# Nanobody mutations against a Microbispora protein

The surface covered by this nanobody consists of a strand near the target's N-terminus, the loop and helix that follow it, and a neighbouring loop. The target is a bacterial SCP orthologue domain-containing protein from Microbispora, possibly just one domain of it. All structures and outcomes here come from computation, not measurement.

Target sequence: MYEQYLHGVPEAADTVRRWARTTARQHHPALADECERIIARLVADAVPRTPADGLIKVVIIPSLTGLRIEVGDPGDPVPSGAGSEWAEVSTLAASFGASRTAQGHRAWAELRKPTRAGGDVR

Starting nanobody: EVQLVESGGGLVQPGGSLRLSCAASDYTSGIVTMGWYRQAPGKGREFVAAITFSGITNYADSVKGRFTISRDNSKNTVYLQMNSLRAEDTAVYYCAAGVSPRKPKLYWGQGTQVTVSS

Numbering runs sequentially along each chain and follows no antibody scheme. Each trial mutates the template, meaning the best design so far, and is compared with it.

## 1. N58D

Problem: Binder N58, in CDR2, lies against E11 and T15 of the target's helix and hydrogen-bonds to T15. How does aspartate fare?

Solution: Predicted affinity falls sharply, and no reliable pose emerges. A negative charge beside target E11 probably causes repulsion.

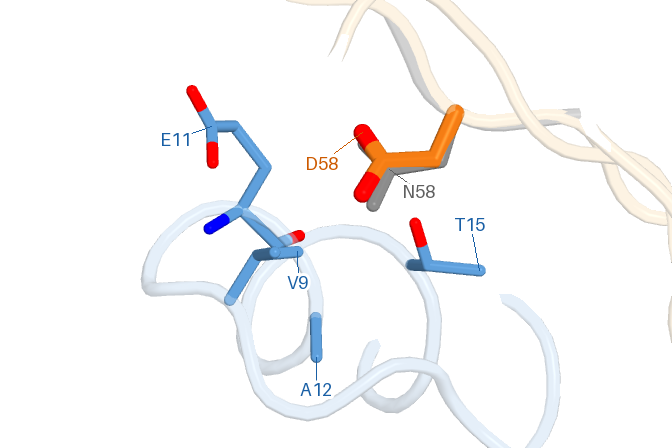
N58D, overlaid on the earlier pose near target E11 and T15, with the old side chain gray, the new one orange and target residues blue. Dashes in these pictures mark polar contacts in a single prediction; the text counts only contacts that most of the models share.

## 2. R102G

Problem: Binder R102, in CDR3, makes no lasting contact with the target. Does replacing it with glycine matter?

Solution: The mutation is predicted to improve binding, and R102G enters the template. Glycine makes no lasting contact either, so the effect may be indirect, perhaps through an easier turn in the loop.

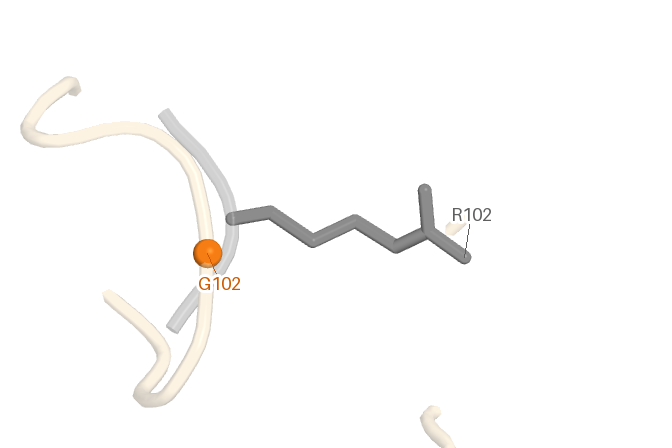
R102G, with no target residue close enough to be drawn.

## 3. L106V

Problem: Binder L106, in CDR3, nestles against target H7, D53 and L55, and forms a backbone hydrogen bond with D53. What does the shorter valine do?

Solution: It is predicted to be tolerated, with no clear gain, so leucine stays. Valine keeps the backbone bond and the contacts with target D53 and L55. Packing on target H7 thins, but new contacts, such as binder W108 with target A52, may compensate.

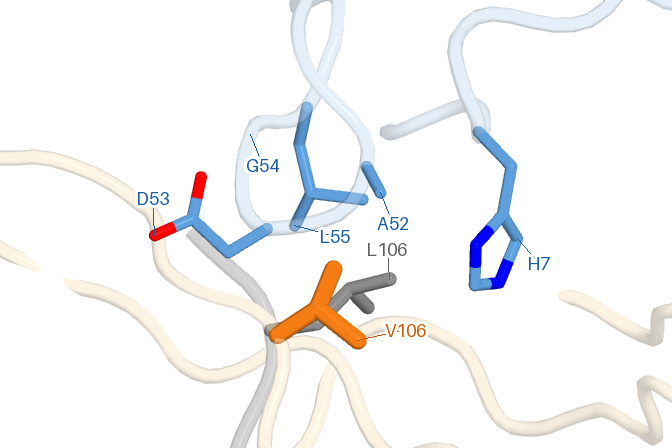
L106V beside target H7, D53 and L55.

## 4. I56L

Problem: Binder I56, in CDR2, rests on target Q4 and W19. What follows from swapping it for its isomer, leucine?

Solution: The swap is expected to help, and I56L is carried forward. Leucine keeps these contacts and also reaches target T15, while binder P104 picks up target Y5. Branching farther from the backbone probably suits the helix face better.

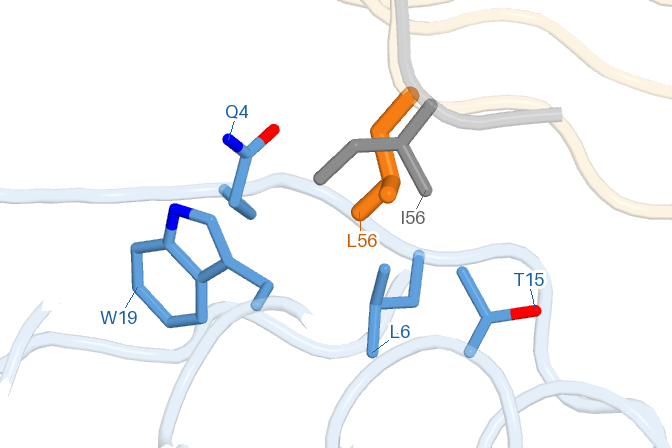
I56L beside target Q4, T15 and W19.

## 5. G98F

Problem: Binder G98, in CDR3, only grazes target L55. What happens with phenylalanine here?

Solution: This is predicted to be very damaging, and the complex cannot be modelled with confidence. There is probably too little room for a ring.

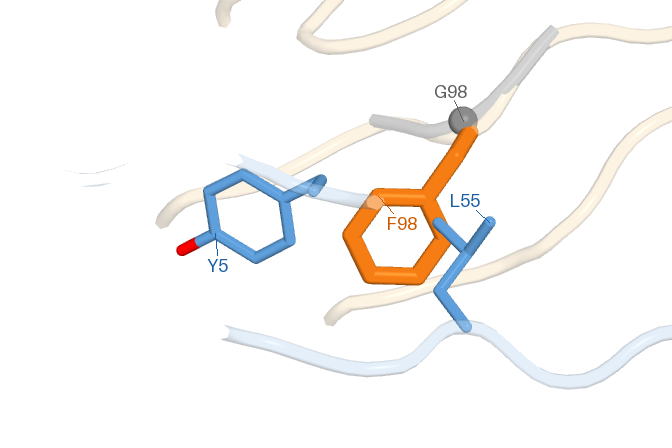
G98F, overlaid on the earlier pose near target Y5 and L55.

## 6. T52R

Problem: Binder T52, in CDR2, hydrogen-bonds to Q4 on the target's strand. How does a long, positively charged arginine compare?

Solution: Arginine is inferior by the score. It lies against target Y5 and gives up the bond to Q4. Binder L56 also loses target Q4, and binder N58 loses its packing on target E11 and its bond to T15, suggesting that the extra bulk displaces CDR2.

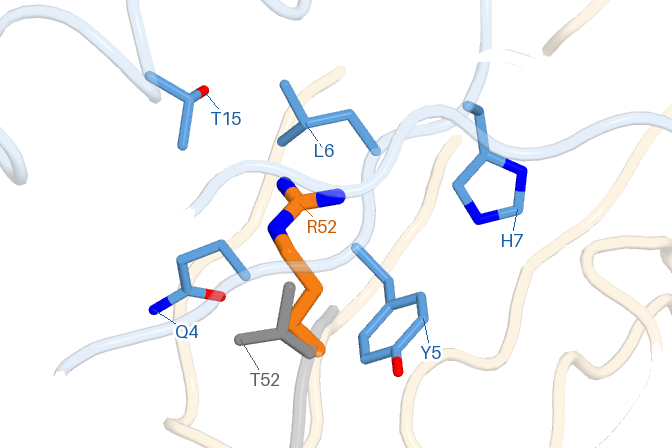
T52R beside target Q4, Y5 and H7.

## 7. P104G

Problem: Binder P104, in CDR3, sits against target Y5 and L55. What is the effect of glycine?

Solution: The mutation is expected to hurt. Glycine makes a backbone hydrogen bond with target L55 but loses the ring's packing, which may be the cost, along with a looser loop.

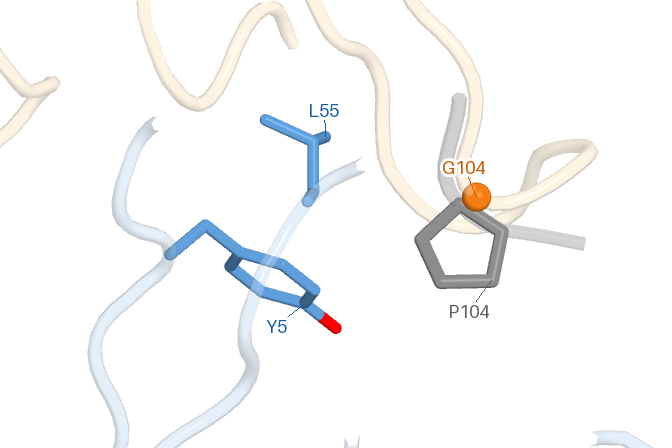
P104G beside target Y5 and L55.

## 8. V99A

Problem: Binder V99, in CDR3, has no persistent target contact. Does trimming it to alanine change anything?

Solution: Predicted affinity falls. Alanine has no persistent contact either, but binder P104 loses its packing on target L55. Valine may therefore support the shape of CDR3.

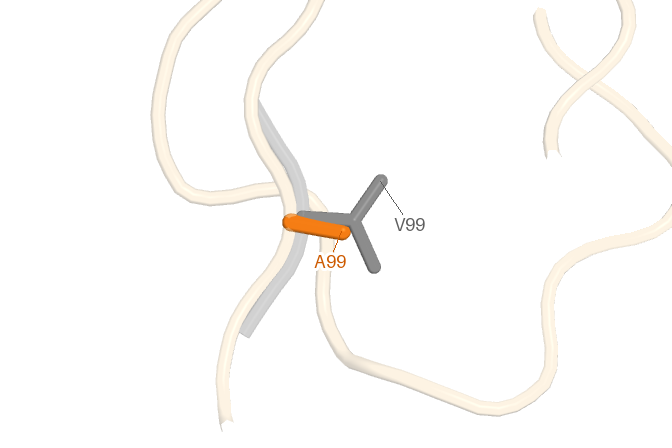
V99A, with no target residue near enough to be shown.

## 9. G98D

Problem: Binder G98 lightly brushes target L55. How does aspartate, smaller than phenylalanine and charged, behave here?

Solution: It is predicted to impair binding severely, leaving no dependable pose. Two very different side chains give the same result, suggesting that this position needs glycine's small size or backbone freedom.

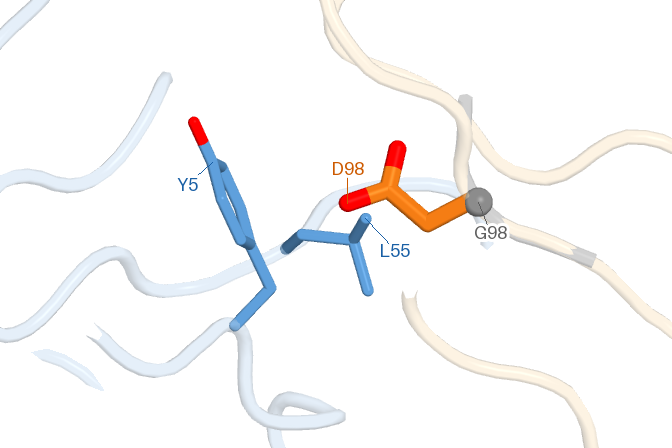
G98D, overlaid on the earlier pose near target Y5 and L55.

## 10. G35K

Problem: Binder G35, in CDR1, makes only faint contact with target H7. What does lysine do in its place?

Solution: Predicted affinity falls steeply, and no trustworthy pose is found. Binder T33, Y37 and A50 already surround target H7, so a long, charged side chain probably crowds this pocket.

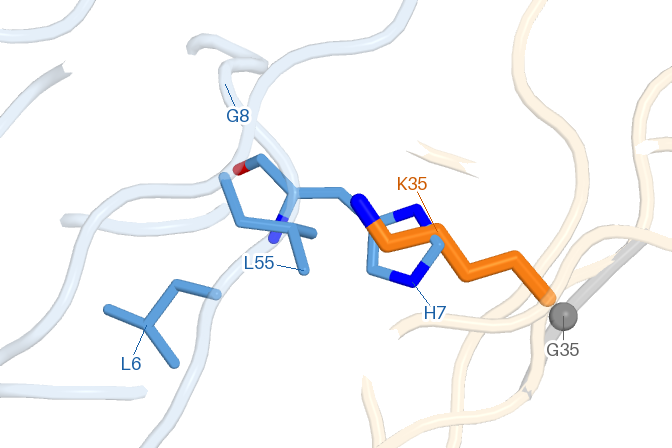
G35K, overlaid on the earlier pose near target H7 and L55.

## 11. L106F

Problem: Binder L106 fits against target H7, D53 and L55. What comes of a larger, aromatic phenylalanine?

Solution: The mutation is expected to hurt badly, and the pose becomes uncertain. A site that accepts leucine and valine may be too tight for a rigid ring.

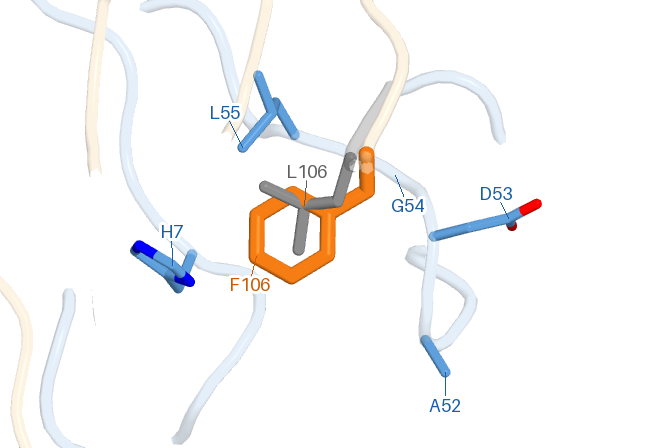
L106F beside target H7, D53 and L55.

## 12. L106P

Problem: Besides its side-chain packing, binder L106 bonds to target D53 backbone to backbone. How does proline fare?

Solution: Proline is far inferior by the score, with no convincing pose. It lacks an amide hydrogen and restricts the backbone, and either feature could disrupt the pairing with target D53.

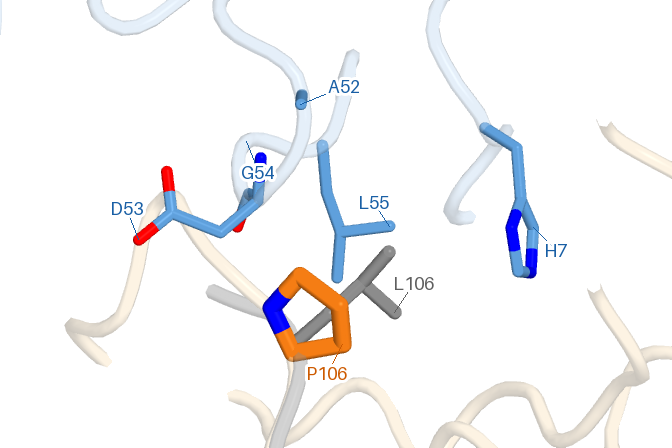
L106P, overlaid on the earlier pose near target H7, D53 and L55.

## 13. L106G

Problem: Binder L106 meets target H7, D53 and L55. What if glycine removes the side chain but keeps the backbone amide?

Solution: This is predicted to be highly damaging, and no pose can be trusted. The backbone alone seems insufficient: together, the variants here point to a need for a medium-sized, branched aliphatic side chain.

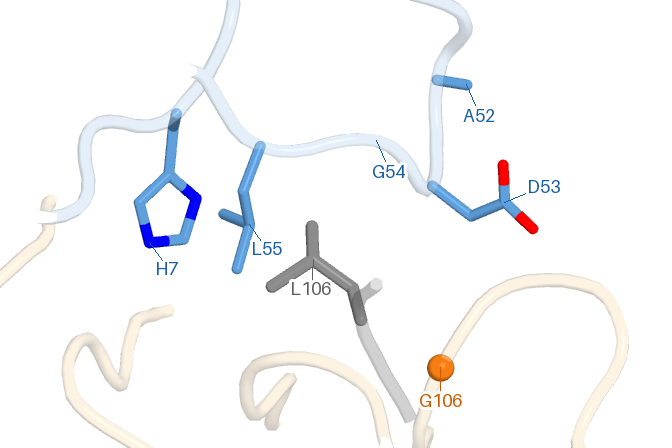
L106G, overlaid on the earlier pose near target H7, D53 and L55.

## 14. P104H

Problem: Binder P104 touches target Y5 and L55. How does histidine's polar ring compare?

Solution: Histidine is predicted to impair binding. It loses target Y5, although it hydrogen-bonds to the backbone of target L55 and lies against L55, G72, D73 and P74. The contacts do not readily explain the decline.

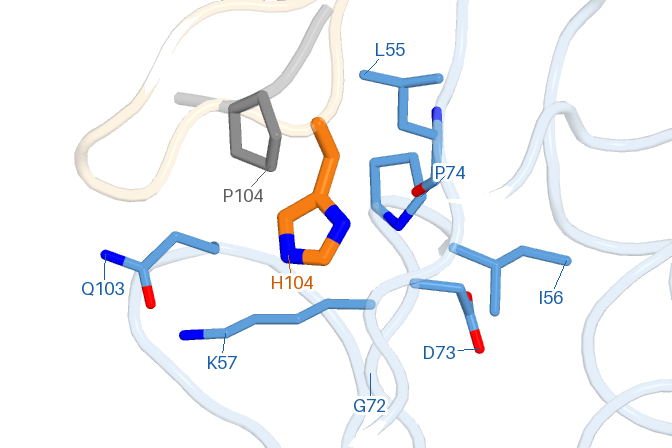
P104H beside target L55, G72, D73 and P74.

## 15. N58T

Problem: Binder N58 contacts target E11 and T15, with a hydrogen bond to the latter. What does threonine do here?

Solution: Predicted affinity rises markedly, and N58T joins the template. Threonine has the same partners and keeps the hydrogen bond, so contacts alone do not explain the gain. Unlike aspartate it is neutral beside target E11, and its beta-branched shape may steady the binder's strand.

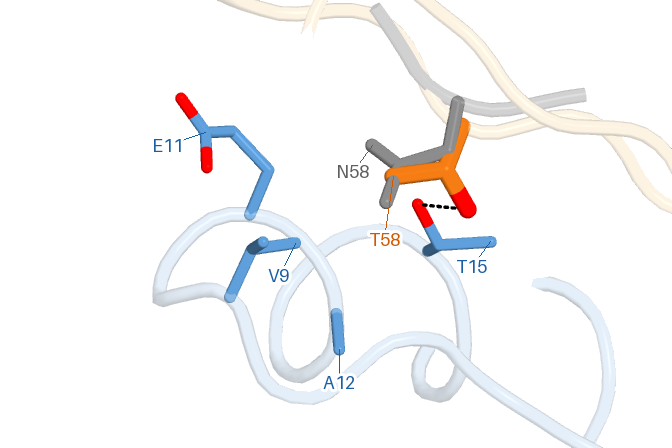
N58T beside target E11 and T15.

## 16. P104Q

Problem: Binder P104 leans on target Y5 and L55. What is the effect of a flexible, polar glutamine?

Solution: Predicted affinity is essentially unchanged, so proline stays. Glutamine loses target Y5 but contacts L55 and P74 and hydrogen-bonds to the backbones of L55 and G72. These bonds may offset the lost packing, with glutamine perhaps fitting more easily than histidine's rigid ring.

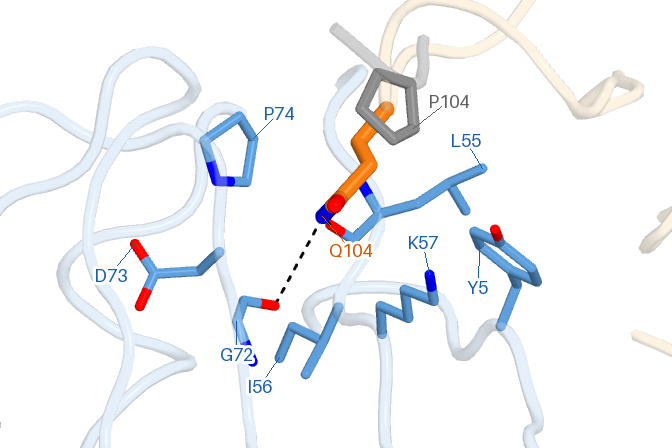
P104Q beside target Y5, L55, G72 and P74.

## The resulting design

The best design overall carries I56L, N58T and R102G. It is predicted to bind far better than the starting nanobody, and its interface is modelled with confidence.

Final nanobody: EVQLVESGGGLVQPGGSLRLSCAASDYTSGIVTMGWYRQAPGKGREFVAAITFSGLTTYADSVKGRFTISRDNSKNTVYLQMNSLRAEDTAVYYCAAGVSPGKPKLYWGQGTQVTVSS

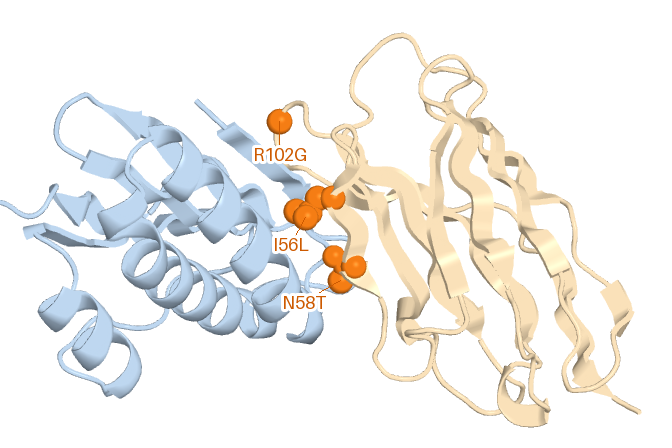
The whole final complex, with the target pale blue, the binder pale orange and side chains that differ from the start as orange spheres.

## What this target wants

The predictions favor a close fit around target H7. Binder T33 and Y37 hydrogen-bond to it, while F47, A50 and L106 pack around it. These contacts come with glycine at binder position 35, where lysine fares far worse.

Along the target's strand, binder T52 and S54 bond to Q4, and binder V32, S100 and P104 cover Y5. On the helix, the predictions favor hydrophobic leucine at binder position 56, against target T15 and W19, and neutral, hydrogen-bonding threonine at 58, against target E11 and T15.

At the target's D53–L55 loop, they favor leucine or valine at binder position 106, with its backbone bond intact, and proline or glutamine at 104. Binder G98, V99 and G102 are preferred despite little or no contact, probably because they shape CDR3.

The predictions argue against negative charge at binder position 58, arginine's bulk at 52, added side chains at 35 and 98, trimming V99, glycine or histidine at 104, and phenylalanine, proline or glycine at 106.